# Designing a minibinder for a DUF3783 protein

How does a small protein cover a surface that is oily and charged at once? The site on our target, a bacterial DUF3783 domain-containing protein, mixes methionines and aromatic rings with charged side chains and polar backbone. Burying the oily parts is favorable, but polar groups that lose their water need new partners.

Target sequence: MSDGTFQKMGQTQERMYGPKGILFCGYAAAEHQPLADALEQIGFGDRPVVFVTDSDAEKPLKEVLAYENHSGMGQPSDLARATIMSGFTQQEAHLLMNAYRQAGLPPQLWATLTPVSEGWTVAALLKELAAEAEAFRNKPPKRDSDPDGGK

Starting 64-residue minibinder: SKFLYILIFYINLLGGEMSEELKEKVEKLAKEKKYKEALRAIFDEFPDMHISGIDYENIKKQFQ

In silico complex, binder last:
């Protein structure tokens, strides 16, 4: 029934896949300490935060997620701007993404860890994130009658 | 399809911030099984809240 759909769906509290952790990709070195401080302030001090470096781009996500807290602090990178959330609940993801928006930070890619993606390299994941976000945000649904040039 | 469970994820994530107009549109599209269109409607309003890599199989188990 349409009236109950949103209430029923809002009851999910389970923690998503992966060890607790946050990967930041493509952030300027000057942003690193303020981000770490902000994360502690909003309740994410209980998990490692890793600033992925260019040399980490070829490593699997599961290896980078095992790094010590603040790994890569102060190291700039040319990676695409992204945040990868491992072991989050949906409520935690909502909190972090809203805090990001409220801080007025630039658009970035967001991902959660999956059993499949943890074996991908950081670079491969970032390429897939960019492609998925572009296709989903900008493409209309495919249709049999989709006319060429029908602007 | 997997898009149903992805849609459930976003309704749980963003439902408290959706306008009543958007909720009605999403519910109508979901009843018509137009899950991709419902997701697009959400991202027209929340373009910065797209998350990749959602494990829809895990979400599906939570609703079994």
């Amino acid at each position: 029934m349409s009236d109950g759909t949103f209430q029923k769906m809002g009851q999910t509290q389970e923690r998503m896949y992966g060890p607790k952790g946050i990967l930041f990709c493509g952030y300027a070195a000057a942003e690193h300490q303020p981000l770490a401080d902000a994360l502690e302030q909003i309740g994410f001090g209980d998990r490692p935060v890793v600033f992925v470096t260019d040399s980490d781009a070829e490593k699997p996500l599961k290896e980078v997620l095992a790094y010590e807290n603040h790994s890569g602090m102060g190291q700039p990178s040319d990676l695409a701007r992204a945040t990868i959330m491992s072991g989050f609940t949906q409520q935690e993801a909502h909190l972090l993404m809203n805090a990001y928006r409220q801080a007025g930070l630039p658009p970035q890619l967001w991902a959660t860890l999956t059993p499949v993606s943890e074996g991908w390299t950081v670079a491969a994941l970032l390429k897939e994130l960019a492609a998925e976000a572009e296709a989903f945000r900008n493409k209309p649904p495919k249709r049999d009658s989709d006319p060429d040039g029908g602007k | 399809s997997k898009f149903l469970y992805i849609l459930i994820f976003y309704i749980n994530l963003l439902g408290g911030e959706m306008s009543e107009e958007l909720k009605e549109k999403v519910e109508k599209l979901a009843k018509e099984k137009k899950y991709k269109e419902a997701l697009r409607a959400i991202f027209d309003e929340f373009p910065d809240m797209h998350i990749s890599g959602i494990d829809y199989e895990n979400i599906k188990k939570q609703f079994q």

Every structure here is computed, and every binding outcome is a prediction drawn from a modeled interface, not a measurement. Each round swaps binder residues in the reference, the best design so far.

## Round 1

Q: Does Gly53→Thr + Ile54→Asp make the binder–target association less stable?

A: Yes, it is predicted to be far less stable. In the reference, the binder's Gly53 hydrogen-bonds through its backbone to target Thr112, while its loop neighbor Ile54 grazes target Thr112 and Thr114. The variant cannot be placed reliably. Added bulk or charge may disturb this loop, and both swaps are dropped.

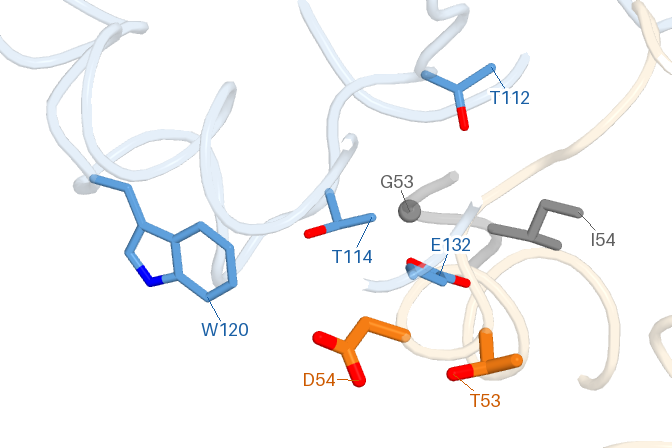
Gly53→Thr + Ile54→Asp laid onto the reference pose, with old side chains gray, new ones orange, and target Thr112, Thr114, Trp120 and Glu132 blue. Throughout, dashed lines are the polar contacts of just the one model drawn; only those that persist from model to model count as bonds in the text.

## Round 2

Q: Does the Phe9→Thr + Phe43→Tyr + His50→Val + Ile51→Phe variant bind more tightly than the reference?

A: No, the prediction is far weaker binding. The binder's Phe9 normally rests against target Met16 and Gln90, Phe43 and His50 meet target Phe136, and Ile51 nestles among target Met97, Trp110 and Ala111. With all these reshaped, no dependable pose emerges and no single swap can be blamed. The reference stays.

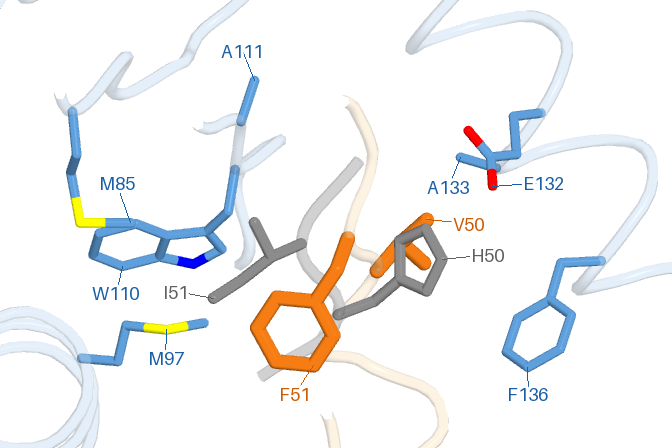
His50→Val and Ile51→Phe, with target residues including Met97, Trp110 and Phe136.

## Round 3

Q: Does Glu27→Ala + Leu39→Phe + Phe43→His + Met49→Ile leave binding unchanged?

A: No, predicted binding drops sharply. In the reference, binder Glu27 touches target Ser2 and Phe6, Phe43 meets target Phe136, and Met49 lies along target Met97 and Arg101; Leu39 has no lasting contact. The variant's placement is uncertain. A more polar ring at 43 or a branched chain at 49 might fit poorly. Nothing carries forward.

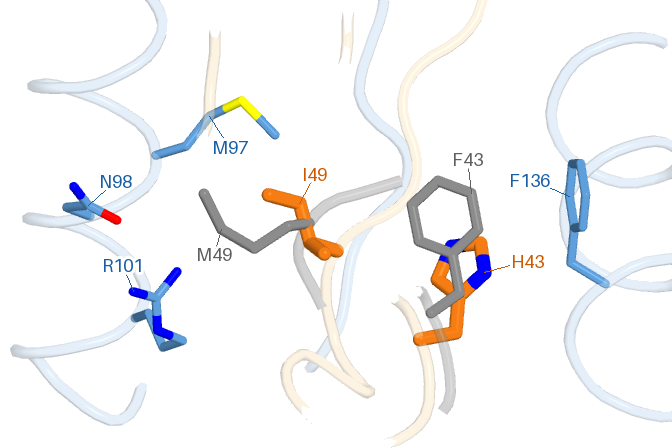
Met49→Ile and Phe43→His, with target Met97, Asn98, Arg101 and Phe136.

## Round 4

Q: Would Arg40→Tyr + Ser52→Gly tighten or loosen the grip on the target?

A: Tighten it, by a large predicted margin. On binder helix 3, Arg40 touches target Pro141, whereas Tyr40 lies against target Phe136 and Lys139, plausibly good company for an aromatic ring. In the binder's loop, Gly52 gives up serine's contacts with target Leu129 and Glu132 but keeps the backbone hydrogen bonds to target Trp110 and Thr112. Either swap could drive the gain, and both enter the new reference.

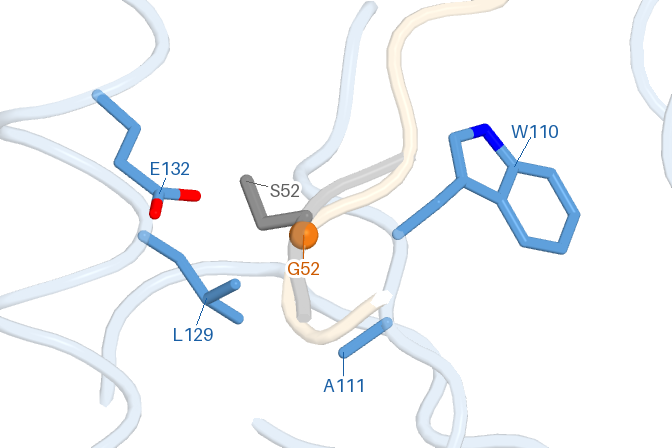
Ser52→Gly, with target Trp110, Ala111, Leu129 and Glu132.

## Round 5

Q: What does His50→Met + Ile54→Leu do to affinity for the target?

A: It lowers predicted affinity greatly. The binder's Met50 touches target Glu132 and Phe136 as histidine does, and Leu54 only brushes target Thr112, so local contacts explain little. The binder shifts, however, and its Glu17 loses hydrogen bonds to target His94 and Asn98, which may outweigh new packing elsewhere. The reference holds.

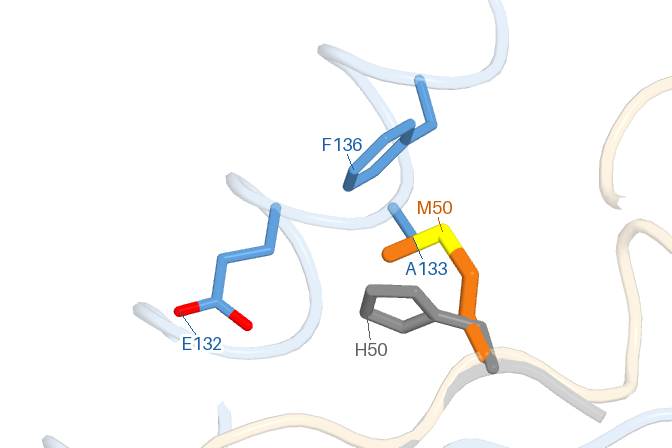
His50→Met, with target Glu132, Ala133 and Phe136.

## Round 6

Q: Does Ile11→Glu + Lys23→Gln + Lys36→Gln + Phe63→Arg destabilize the complex?

A: Yes, the modeled complex is much less stable. The binder's Ile11, Lys23 and Phe63 together cover target Phe6 and Met9, and their replacements largely let go. Binder Gln36 removes a positive charge near target Lys139 and touches target Lys142, but trading oily side chains for charges beside a hydrophobic patch probably costs more. The swaps are discarded.

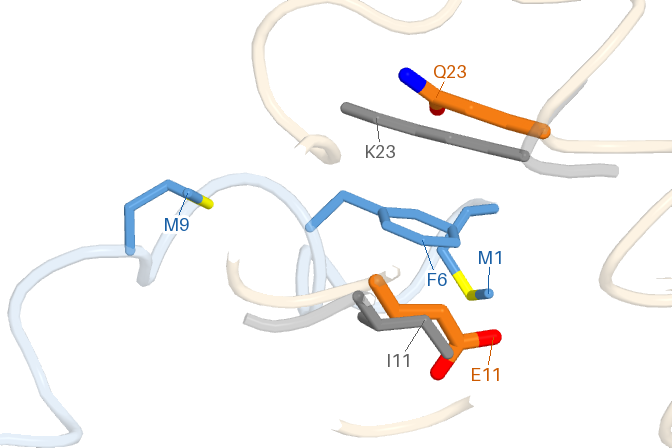
Ile11→Glu and Lys23→Gln, with target Met1, Phe6 and Met9.

## Round 7

Q: Does the Leu13→Ser + Lys36→Thr variant hold the target more tightly than the reference does?

A: No, it is expected to bind far less tightly. Leu13, on binder helix 1, leans on target Gln90 and His94, and small, polar serine probably cannot fill that space. Binder Thr36 removes the like charge near target Lys139, but without a trustworthy pose its effect is unclear. Neither swap is kept.

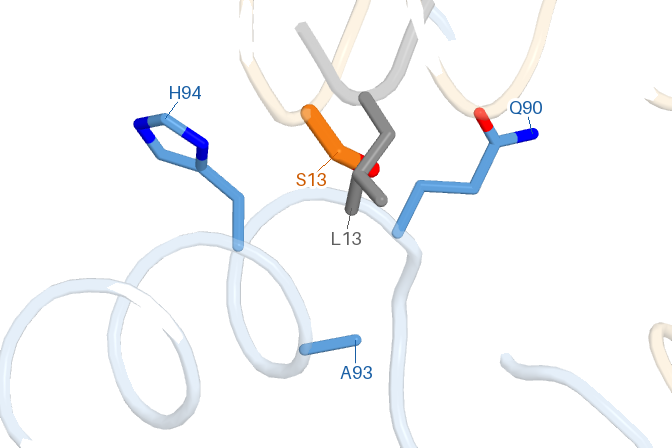
Leu13→Ser, with target Gln90, Ala93 and His94.

## Round 8

Q: Is binding unchanged by Glu27→Lys + Phe43→Tyr?

A: No, computed binding falls steeply. On binder helix 2, Lys27 loses glutamate's contact with target Phe6, while Tyr43 on helix 3 still meets target Phe136. The pose moves, and binder Ile11 leaves target Met9. Poorer coverage of that oily patch may matter, though the added hydroxyl could too. The reference stands.

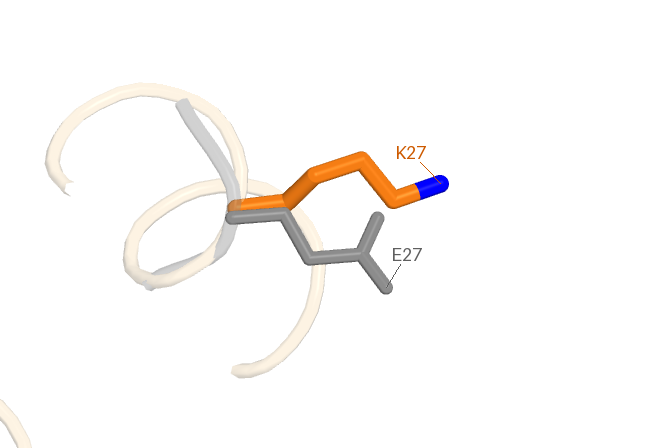
Glu27→Lys, with the old binder laid onto the new pose and no target residue near enough to draw.

## Round 9

Q: Would Glu17→Lys + Gln62→Thr tighten or loosen the grip?

A: Loosen it greatly, the prediction says. The binder's loop residue Glu17 forms a salt bridge with target Arg101 and hydrogen-bonds to target His94 and Asn98, while Gln62 on helix 4 bonds to target Thr12 and Glu14. The variant finds no convincing placement. Lysine facing arginine is a likely problem, and threonine may lack glutamine's reach. Both are dropped.

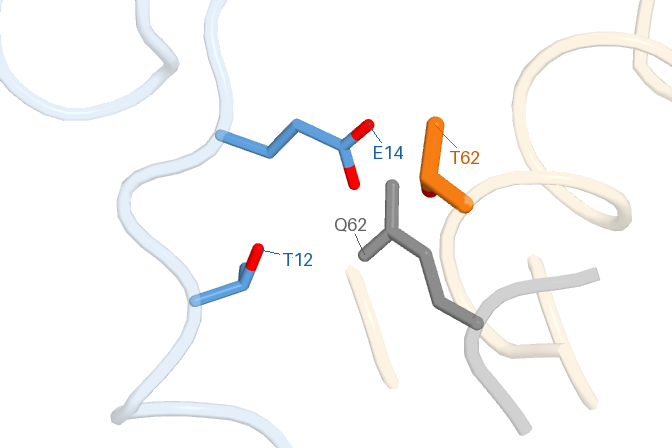
Gln62→Thr laid onto the reference pose, with target Thr12 and Glu14.

## Round 10

Q: How does Phe3→Tyr + Glu27→Lys + Gly52→Ser + Asn58→Glu affect affinity?

A: It lowers modeled affinity by a wide margin. Binder Ser52 regains target Leu129 and Glu132, and position 3 stays off the interface. But binder Glu58 brings a negative charge near target Glu14, and binder positions 11, 23 and 27 all lose target Phe6. Repulsion and lost packing are both plausible causes. The reference remains.

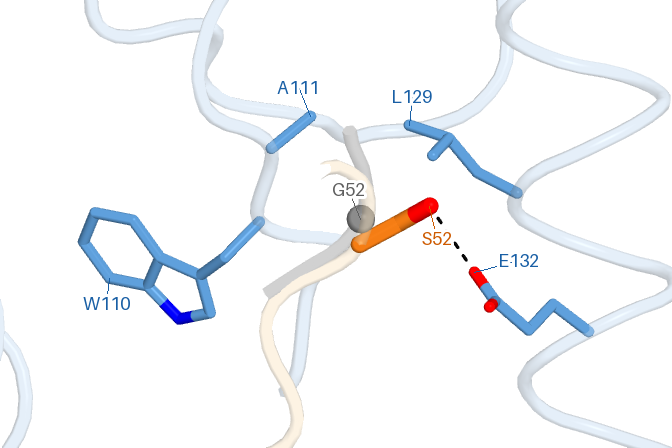
Gly52→Ser, with target Trp110, Ala111, Leu129 and Glu132.

## Round 11

Q: Does Lys2→Arg + Glu17→Arg + Gly52→Leu + Gln62→Ser make the association less stable?

A: Yes, predicted stability is far lower. Binder Arg17 puts a like charge by target Arg101 in place of a salt bridge, probably a costly change. Binder Leu52 gains packing around target Leu129 but loses the backbone bond to target Thr112. The binder's Ser62 switches to target Gln90, and position 2 remains unengaged. None is retained.

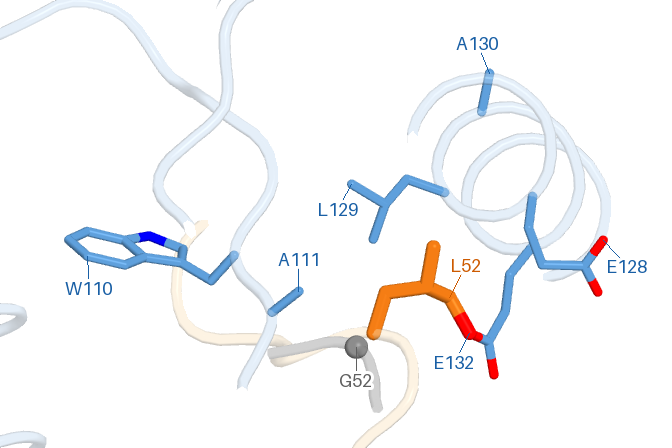
Gly52→Leu, with target residues including Trp110, Glu128, Leu129 and Glu132.

## Round 12

Q: Does the Lys23→Ile + Gly53→Thr variant bind more tightly than the reference?

A: No, its computed binding is much weaker. Binder Thr53 keeps its bond to target Thr112 and even reaches target Trp120 and Leu125. Yet the binder shifts: its Ile23 misses target Phe6, and its Glu17 loses hydrogen bonds to target His94 and Asn98. Local gains may come at the expense of the overall fit. The reference stays.

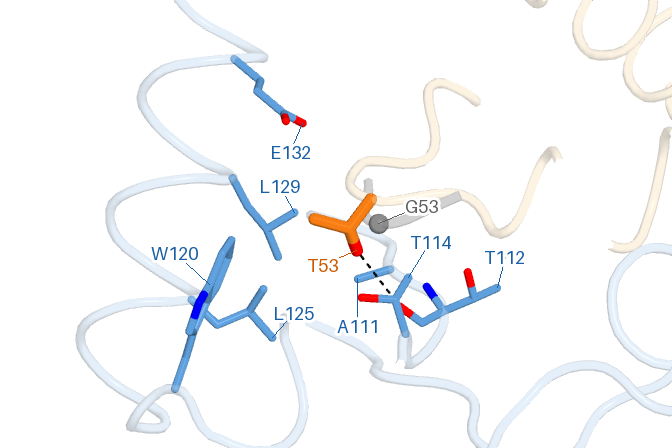
Gly53→Thr, with target residues including Thr112, Trp120 and Leu125.

## Round 13

Q: Does Ile51→Gly + Asp55→His leave binding as it is?

A: No, predicted binding goes far down. The binder's Ile51 fills the space by target Met97, Trp110 and Ala111, and its Asp55 touches target Thr114. The variant has no reliable pose. Glycine likely removes a hydrophobic anchor and slackens the loop, though histidine may contribute. Both swaps are set aside.

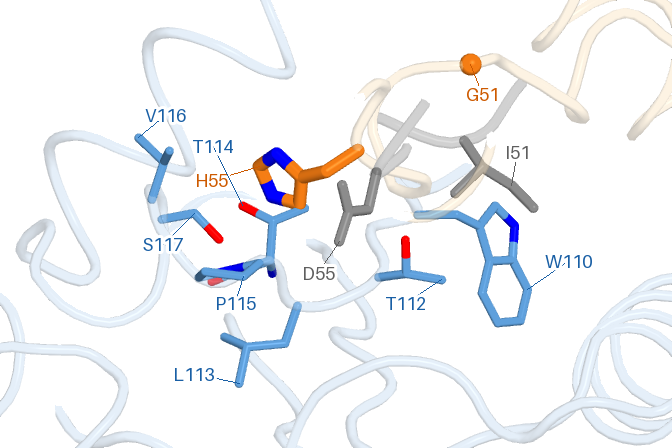
Ile51→Gly + Asp55→His laid onto the reference pose, with target residues including Trp110, Thr112 and Thr114.

## Round 14

Q: Would Tyr10→His + Gly16→Asp + His50→Met + Ile54→Leu tighten or loosen the grip?

A: Tighten it, according to the prediction. Binder Met50 keeps histidine's contacts with target Glu132 and Phe136 and adds target Ala133, while Leu54 only skims target Thr112. The loop resettles: binder Gly52 loses its bond to target Thr112, and the backbone of Gly53 bonds to target Glu132.

The same swaps at 50 and 54 fare badly in round 5, so the difference lies with binder His10, Asp16 or both. Neither position steadily touches the target before or after, which suggests an indirect effect. All four swaps join the reference.

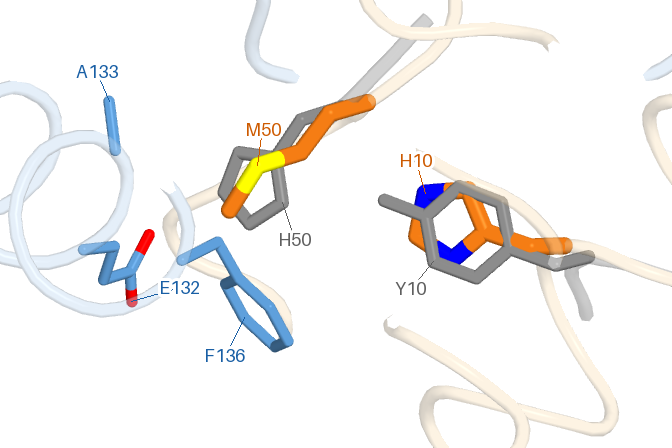
His50→Met and Tyr10→His, with target Glu132, Ala133 and Phe136.

## Round 15

Q: What does Ile11→Val + Met49→Gln do to affinity?

A: It sharply lowers expected affinity. Binder Val11 still touches target Phe6. Binder Gln49 hydrogen-bonds to target Arg101 but gives up methionine's packing against target Met97 and Arg101. The bond seems a poor substitute for nonpolar contact, although the smaller valine may also cost something. Neither carries forward.

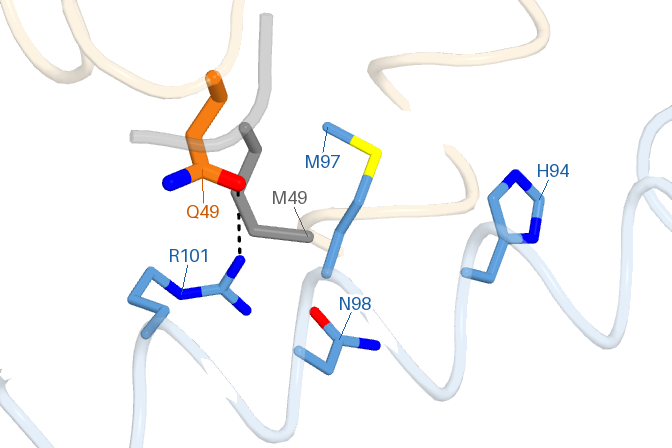
Met49→Gln, with target His94, Met97, Asn98 and Arg101.

## Round 16

Q: Does Phe9→Ala + Glu17→Lys make the complex less stable?

A: Yes, far less stable in the prediction. Binder Ala9 cannot reach target Met16 and Gln90 as the ring does. Binder Lys17 touches target His94 but forfeits the salt bridge to target Arg101, and the binder's Asp48 and Met49 lose that arginine too as the pose shifts. Lost bulk and reversed charge probably both hurt. The reference holds.

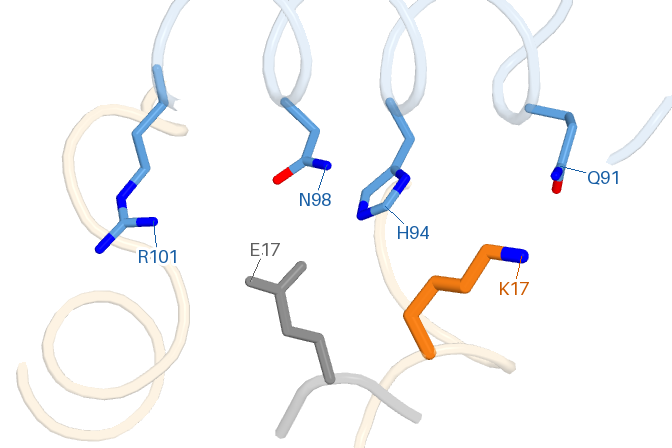
Glu17→Lys, with target Gln91, His94, Asn98 and Arg101.

## Round 17

Q: Does the Phe9→Thr + Phe63→Glu variant bind more tightly than the reference?

A: No, it is predicted to bind less tightly. Binder Thr9 loses target Met16 and scarcely reaches target Gln90, while Glu63 on helix 4 abandons target Met9. Each swap removes a ring from beside a methionine, a favorable pairing that polar side chains are unlikely to replace. Both are dropped.

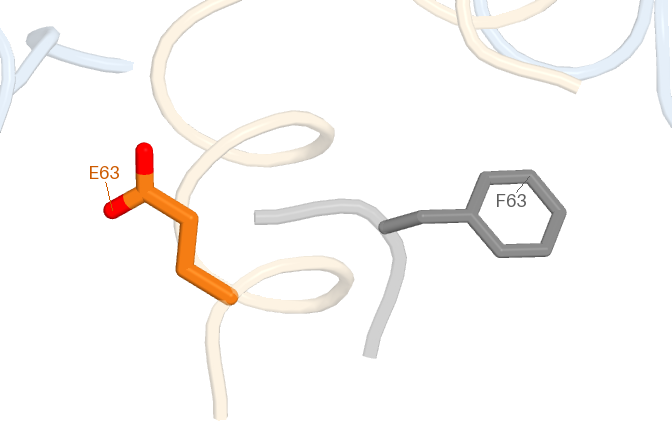
Phe63→Glu, with the old binder laid onto the new pose and no target residue near enough to draw.

## The final design

The best design comes from round 14 and carries Tyr10→His + Gly16→Asp + Arg40→Tyr + His50→Met + Ser52→Gly + Ile54→Leu. Its interface is modeled with confidence, and its predicted binding is far better than the start's.

Final sequence: SKFLYILIFHINLLGDEMSEELKEKVEKLAKEKKYKEALYAIFDEFPDMMIGGLDYENIKKQFQ

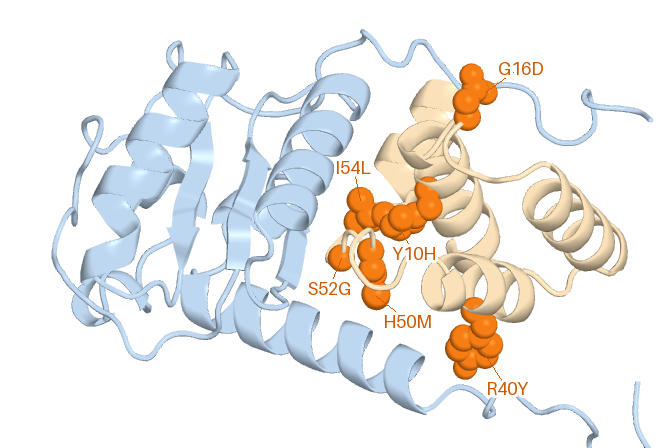
The whole final complex, with the target pale blue, the binder pale orange and side chains that differ from the start as orange spheres.

## What this target wants from a binder

The predictions favor hydrophobic coverage across the site. The binder's Ile8, Ile11 and Phe63 cover target Phe6 and Met9, while its Phe9 and Leu13 supply a ring and an aliphatic chain around target Met16, Gln90 and His94. Binder Met49 and Ile51 bring nonpolar bulk to target Met97, and binder Leu39, Tyr40, Phe43 and Met50 surround target Phe136.

They also favor acids facing the target's positive charges: binder Glu17 and Asp48 at target Arg101, and binder Asp44 at target Lys139. At binder positions 52 and 53, glycine suffices, since the backbone makes the hydrogen bonds to target Trp110 and Glu132.

Because swaps always come in groups, these preferences are inferences, and the Met50 and Leu54 pair shows how much context can matter. Within that limit, the predictions argue against a positive charge at binder position 17, larger side chains at 52 and 53, and small or polar replacements at 9, 11, 13, 49, 51 and 63.